Interviewer: The starting design is a nanobody against an N-acetyltransferase domain-containing protein from Mucoromycotina, possibly a single domain of it.

Target: MPVKIIQLPSNSDTPIEDHVFKGIANLLPQLSQSAPPLTKDRLQSVLASPLTVVLVAIDDHAEIVGMLTLACFDAVTGRRAHIEDVVVDDKCRGQGAGKLLLLEAIQIAQHKLHAATIDLTSRPEREAANRLYQKVGFVQRQTNVYRYAE

Starting nanobody: QVQLVESGGGLVQAGGSLRLSCAASGSISSFNNMGWYRQAPGKERELVAAILANNIELYADSVKGRFTISRDNAKNTVYLQMNSLKPEDTAVYYCNFSRLLLPGSPTDKNNYWGKGTPVTVSS

Here is the predicted structure of the unmutated complex.
């Protein structure tokens, strides 16, 4: 289908353009109702972060219809990659955008960033997303995730 | 300063073909996409086709399968091959070189525009 995957540039030579920012900002309520509103400064900081990649899916009209964040960090045990912020616009459901985003992120993590592991987390009730993650090659792990509470 | 020179427009019968060319002069190293827009009388300027820095090609639904965008980096030139032309393709066609990552608002200051080349497709 017509969806294409594009990596947003990480250098400072390309300012964040309004339609890219707005396209991402319009997706975020579908991902999380409680997240603070995106600002251009926050998006710029993410794109400037070392080992961080933002992918967008675009349709034939150059509208952003999906995204994800790939974030890597180096630990003494190896480089680890995490996939975050996976969202596809409800209007583009069934066009395979989520699969294409994940496959591209995996390729970048393995072949450009050389991550030793690639992980994501997902709430158990997100059944369609969880089926997609398994279809592209993720396996469920049995481990605890702890969040620091102030 | 960047100057864009369009050529190849004109009058053609329905079903015919035209090839538009747009050559850029000046410094072009910072452009992320190149493309063609068109504007019919009384309508807004619309994207026809674009080629992005990673060579992804985008086409408006109305031209898919009929038009082909290409570029020659050595000549700083973008082309639009227009086949199977229809009367609804009648418009002024504008070349665009853009510093923007994606085709976006035509009024953004990061867009550089040619003066336009008229295309008329008669029935």

Numbering runs sequentially along each chain. How does the binder sit?

Designer: Its CDR2 lies along a target strand, with I56 against K4 and I6. In CDR3, L102 nestles among the target's H19, V20, I58 and I64, and P103 meets A62. The binder's framework K64 forms a salt bridge with target D60, though its D61 brings a like charge nearby. Every structure and binding effect here comes from computation, not experiment.

Interviewer: The binder's N54, in CDR2, grazes target I5 and I6. Is the design improved by N54Q?

Designer: It appears so, in the prediction, and this becomes the template, the best design so far. Glutamine offers the same amide with longer reach, but it only brushes target I5 and Q7, so the contacts don't explain the gain.

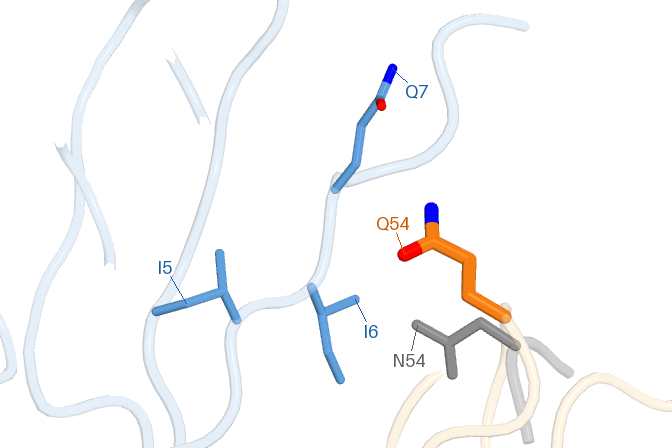
N54Q near target I5, I6 and Q7, with the old side chain gray, the new one orange and target residues blue. Dashes in these pictures mark polar contacts in a single prediction; the description keeps to bonds found in a majority of the models.

Interviewer: Binder I56 rests on target K4 and I6, while L101 touches I6 and P9 and makes a backbone hydrogen bond to E17. I56V with L101I: good idea or bad?

Designer: Good idea: predicted affinity rises, and both carry forward. V56 keeps its partners. I101 keeps the bond and now lies against target P9, T14, E17 and V20. Binder L52 also meets target I6, and Q54 hydrogen-bonds to the backbone of target Q7. The loops seem to settle more closely, though neither mutation can be credited alone.

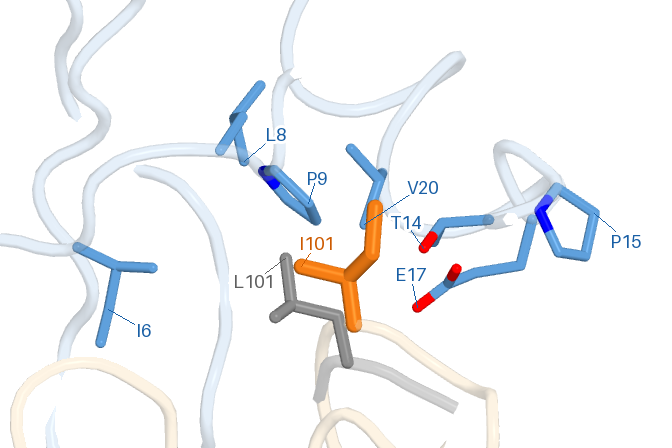
L101I among target I6, P9, T14, E17 and V20.

Interviewer: That V56 covers target K4 and I6. Does the V56P variant bind more tightly than the template?

Designer: No, predicted binding is far weaker, with no reliable placement on the target. Proline restricts the backbone and lacks an amide hydrogen, which probably distorts CDR2 beside the target strand.

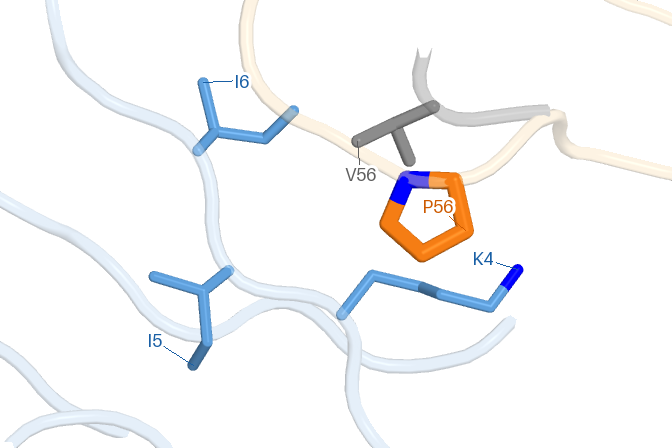
V56P laid onto the earlier pose, near target K4, I5 and I6.

Interviewer: In CDR3, R99 skims target T14, while I101 and L102 cover the patch around V20 and bond to E17 through the backbone. Better or worse after R99N, I101R and L102P?

Designer: Much worse, by prediction, and the pose becomes uncertain. A charge and a backbone constraint replace neighboring hydrophobic anchors, either of which could disrupt the fit.

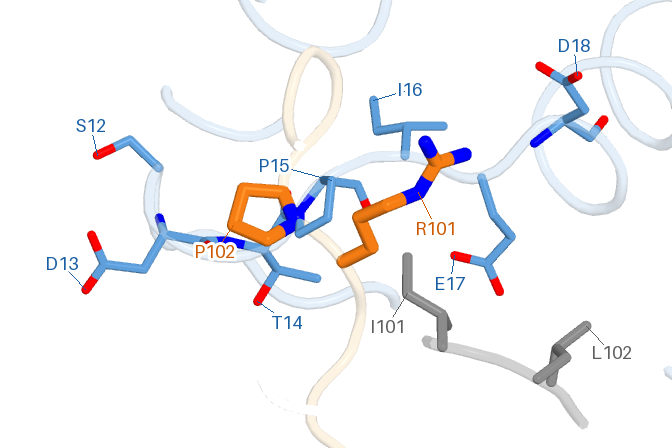
I101R and L102P laid onto the earlier pose, near target T14, P15 and E17.

Interviewer: Binder A53 sits just within reach of target I6 and Q7. Tell me what A53T does to affinity.

Designer: It leaves predicted affinity about the same, so the template keeps alanine. Threonine only grazes the same residues, apparently adding little useful surface.

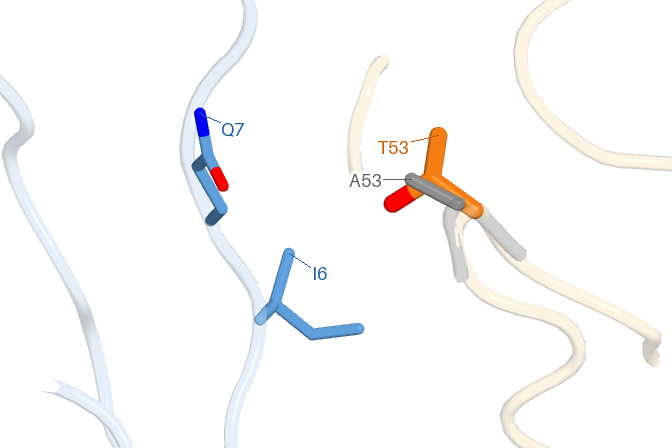
A53T beside target I6 and Q7.

Interviewer: Binder E57 has a backbone hydrogen bond to target K4, and L100 leans on E17. Does E57D with L100M weaken binding?

Designer: Yes, greatly, according to the prediction, and no dependable pose emerges. Both mutations are chemically mild, and the earlier contacts don't explain such a loss.

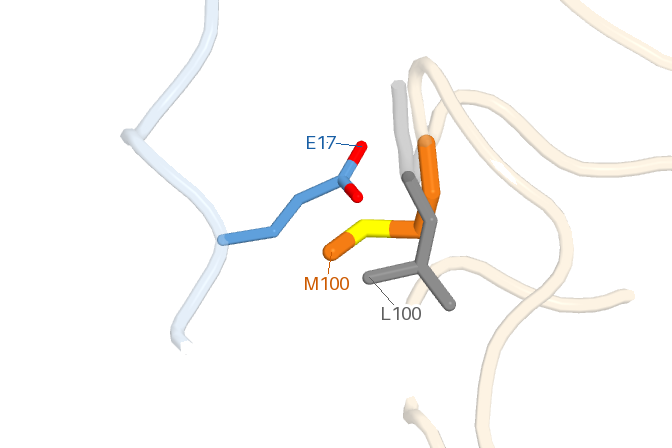
L100M beside target E17.

Interviewer: Binder Q54 bonds to target Q7, L58 touches target I58, and I101 spans P9 to V20. Is the design improved by Q54N, L58I and I101L?

Designer: It appears not: predicted binding falls steeply and the placement is unreliable. Two mutations restore starting residues, so suspicion falls on L58I, whose branching near the backbone may fit poorly. It isn't isolated, though.

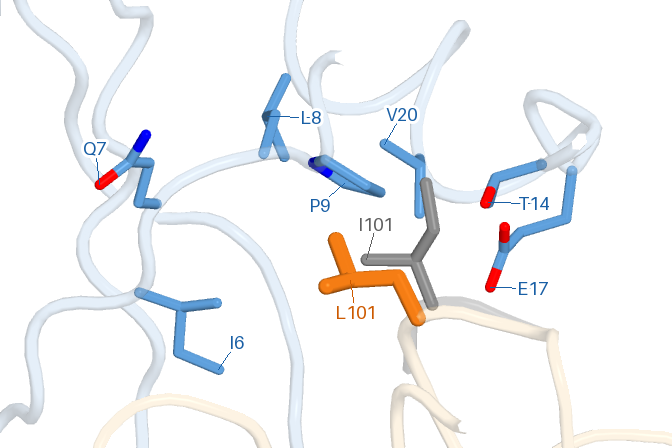
I101L among target I6, P9, T14, E17 and V20.

Interviewer: Binder L52 meets target I6, E57 bonds to K4, and L102 sits among H19, V20, I58 and I64. L52V, E57K and L102V: good idea or bad?

Designer: Bad idea: computed binding drops sharply, without a trustworthy pose. The valines may be too short for their hydrophobic partners, and the lysine puts positive charge near target K4. Any of these could contribute.

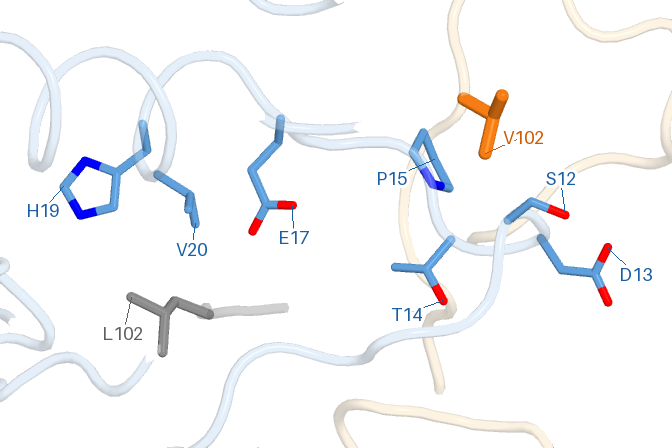
L102V laid onto the earlier pose, near target E17, H19 and V20.

Interviewer: Binder E57 bonds to target K4, L100 touches E17, and G104 has no lasting contact. With E57Q, L100N and G104I, does it bind more tightly?

Designer: Yes, it is predicted to, and all three join the template. Q57 and N100 preserve the old contacts, and I104 reaches target H19 and A62, although I101 loses T14. A side chain where glycine had none plausibly extends the interface, but the gain belongs to the set.

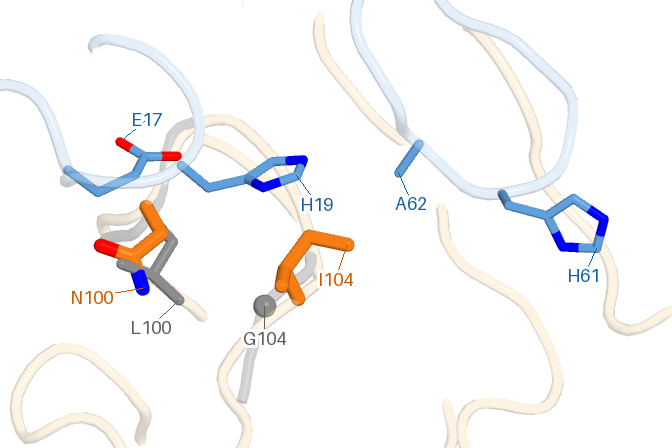
G104I and L100N near target E17, H19, H61 and A62.

Interviewer: In CDR1, N32 brushes target P9. Binder A53 grazes I6 and Q7, and T107 has no steady partner. Better or worse after N32Y, A53L and T107D?

Designer: Better, the prediction says, and all three are kept. Y32 rests on target P9 and L53 on I6 and P9. D107 has no steady partner either, and L102 loses a contact with target A62. Aromatic rings and leucine both suit proline's nonpolar ring, so fuller coverage of P9 is a likely reason.

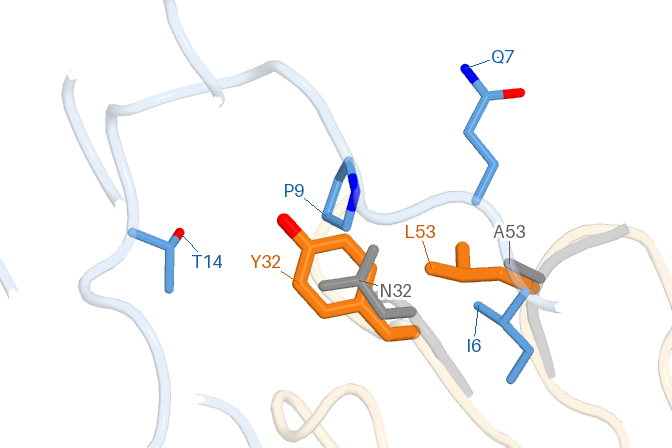
A53L and N32Y near target I6, Q7 and P9.

Interviewer: Binder Q54 now lies against target Q7 as well as bonding to its backbone, and R99 skims E17. What do Q54I and R99K do to affinity?

Designer: They lower it greatly in the prediction. I54 only brushes target Q7 and K112, and K99 grazes T14. Isoleucine's side chain cannot hydrogen-bond, which may account for part of the loss.

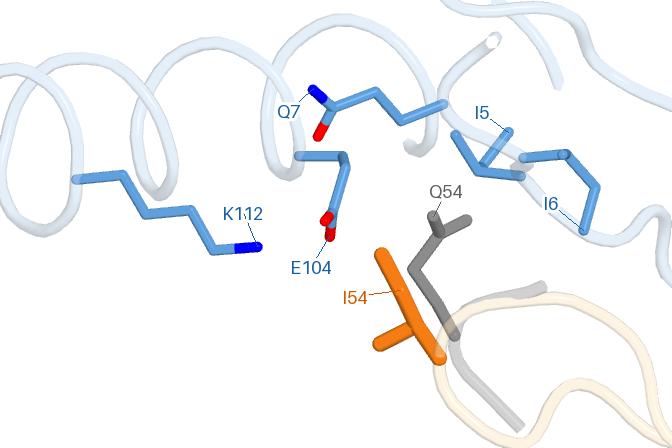
Q54I near target I5, Q7 and K112.

Interviewer: Binder Y32 covers target P9, L53 covers I6 and P9, and Q57 now just grazes K4. Do Y32F, L53W and Q57R weaken binding?

Designer: Yes, the predicted loss is large. F32 and W53 both touch target P9, and R57 makes a backbone bond to K4, but position 53 loses I6. Tryptophan may be too bulky, though the missing hydroxyl or added positive charge could also matter.

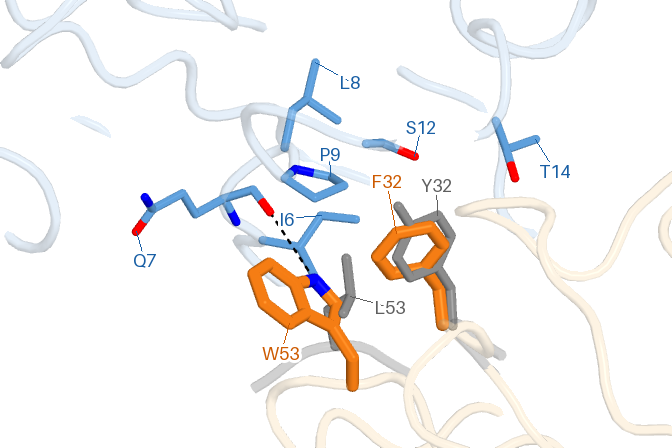
L53W and Y32F near target I6, Q7 and P9.

Interviewer: Binder N100 touches target E17, L102 fills the patch by V20, and I104 meets H19. Is the design improved by N100K, L102H and I104S?

Designer: It appears not: computed binding is far worse, and the pose is unresolved. Histidine and serine make hydrophobic contact positions polar, which probably undermines CDR3's grip, though lysine may contribute.

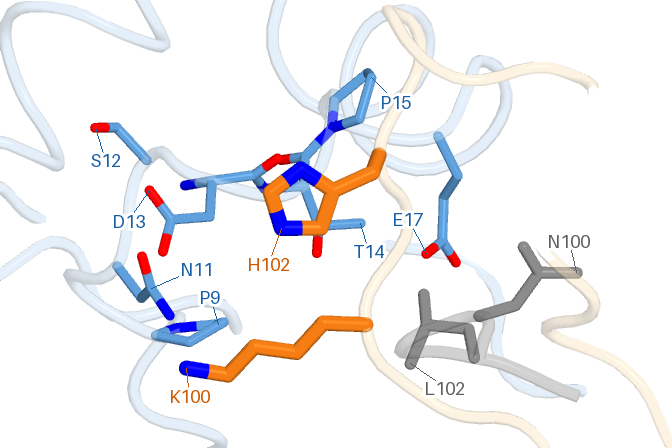
L102H and N100K laid onto the earlier pose, near target T14, P15 and E17.

Interviewer: Binder Q54 both touches target Q7 and bonds to its backbone. Q54N alone: good idea or bad?

Designer: Bad idea: predicted binding drops. Asparagine keeps the hydrogen bond but loses the close packing, and easing the like-charge approach between binder D61 and target D60 doesn't compensate. As in the opening round, glutamine's length seems to matter.

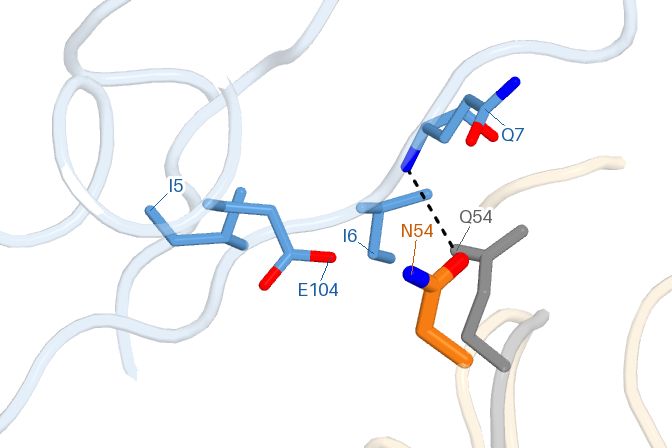
Q54N near target I5, I6 and Q7.

Interviewer: With binder Q54 on target Q7 and N100 on E17, does a Q54V and N100K variant bind more tightly?

Designer: No, it is expected to bind far more weakly. V54 has no steady contact, and L53 slips off target P9. K100 still touches E17, but forms no salt bridge despite the opposite charge. Losing the hold on Q7 is a plausible cause, though not an isolated one.

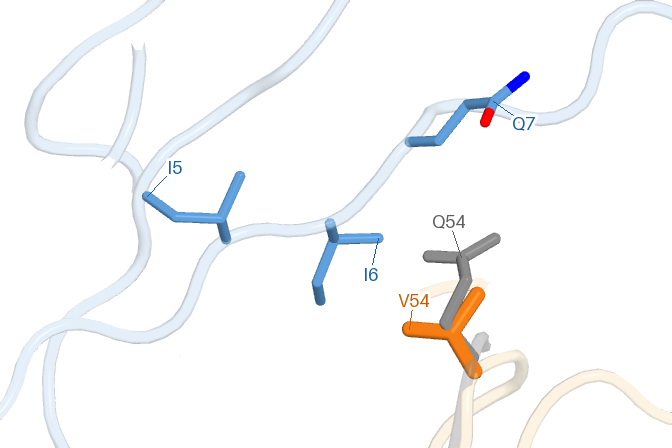
Q54V near target I5, I6 and Q7.

Interviewer: Binder I104 lies against target H19. Better or worse after I104Y?

Designer: Neither: predicted binding is similar, so isoleucine stays. Tyrosine also rests on H19, suggesting that this spot accepts either an aliphatic or an aromatic surface.

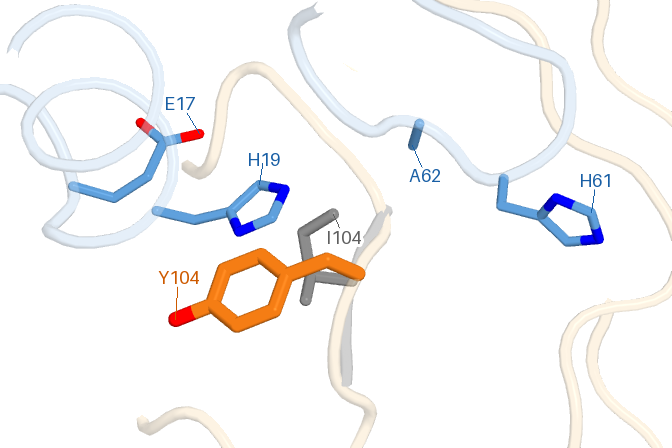
I104Y near target E17, H19, H61 and A62.

Interviewer: Binder Y32 covers target P9, V56 covers K4 and I6, and L102 sits by H19, V20, I58 and I64. Tell me what Y32A, V56A and L102I do to affinity.

Designer: They lower predicted affinity sharply, leaving no credible pose. The alanines remove contact surface and isoleucine reshapes a central anchor, so several supports may fail together.

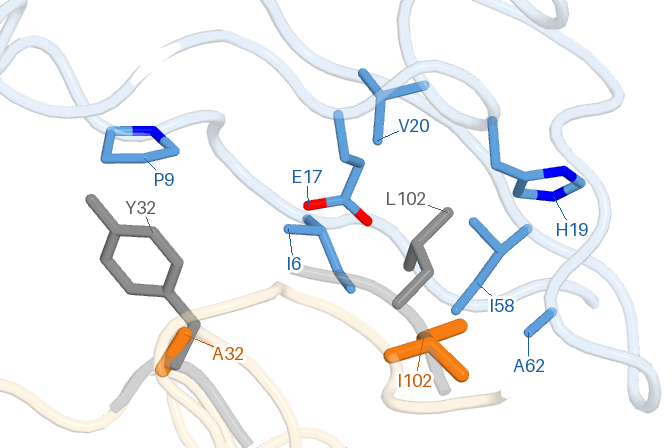
L102I and Y32A laid onto the earlier pose, near target P9, H19, V20 and I58.

Interviewer: Which design comes out best overall?

Designer: The template from round ten, carrying N32Y, A53L, N54Q, I56V, E57Q, L100N, L101I, G104I and T107D. It is predicted to bind far better than the start, with a confidently modelled interface.

Final nanobody: QVQLVESGGGLVQAGGSLRLSCAASGSISSFYNMGWYRQAPGKERELVAAILLQNVQLYADSVKGRFTISRDNAKNTVYLQMNSLKPEDTAVYYCNFSRNILPISPDDKNNYWGKGTPVTVSS

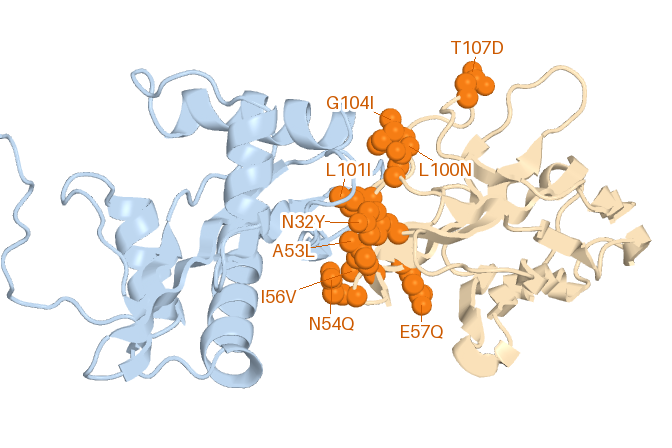
The final complex, with the target pale blue, the binder pale orange and side chains that differ from the start as orange spheres.

Interviewer: So what does this target want from a binder?

Designer: The predictions favor nonpolar cover for target I6 and P9, supplied by the binder's Y32, L52, L53 and V56. At binder position 54 they favor glutamine, long enough to lie against target Q7 while bonding to its backbone.

In CDR3, they favor the aliphatic I101 and L102, which cover the patch around target V20 and make backbone bonds to E17, with isoleucine or tyrosine at 104 against target H19. Binder L58 and P103 cover target A62, and K64 retains its salt bridge to target D60.

They argue against proline at binder position 56 and a shorter amide at 54. Hydrophobic residues at 54, tryptophan at 53, lysine at 100 and every replacement of L102 also fare badly, but always alongside other mutations, so those warnings are less certain.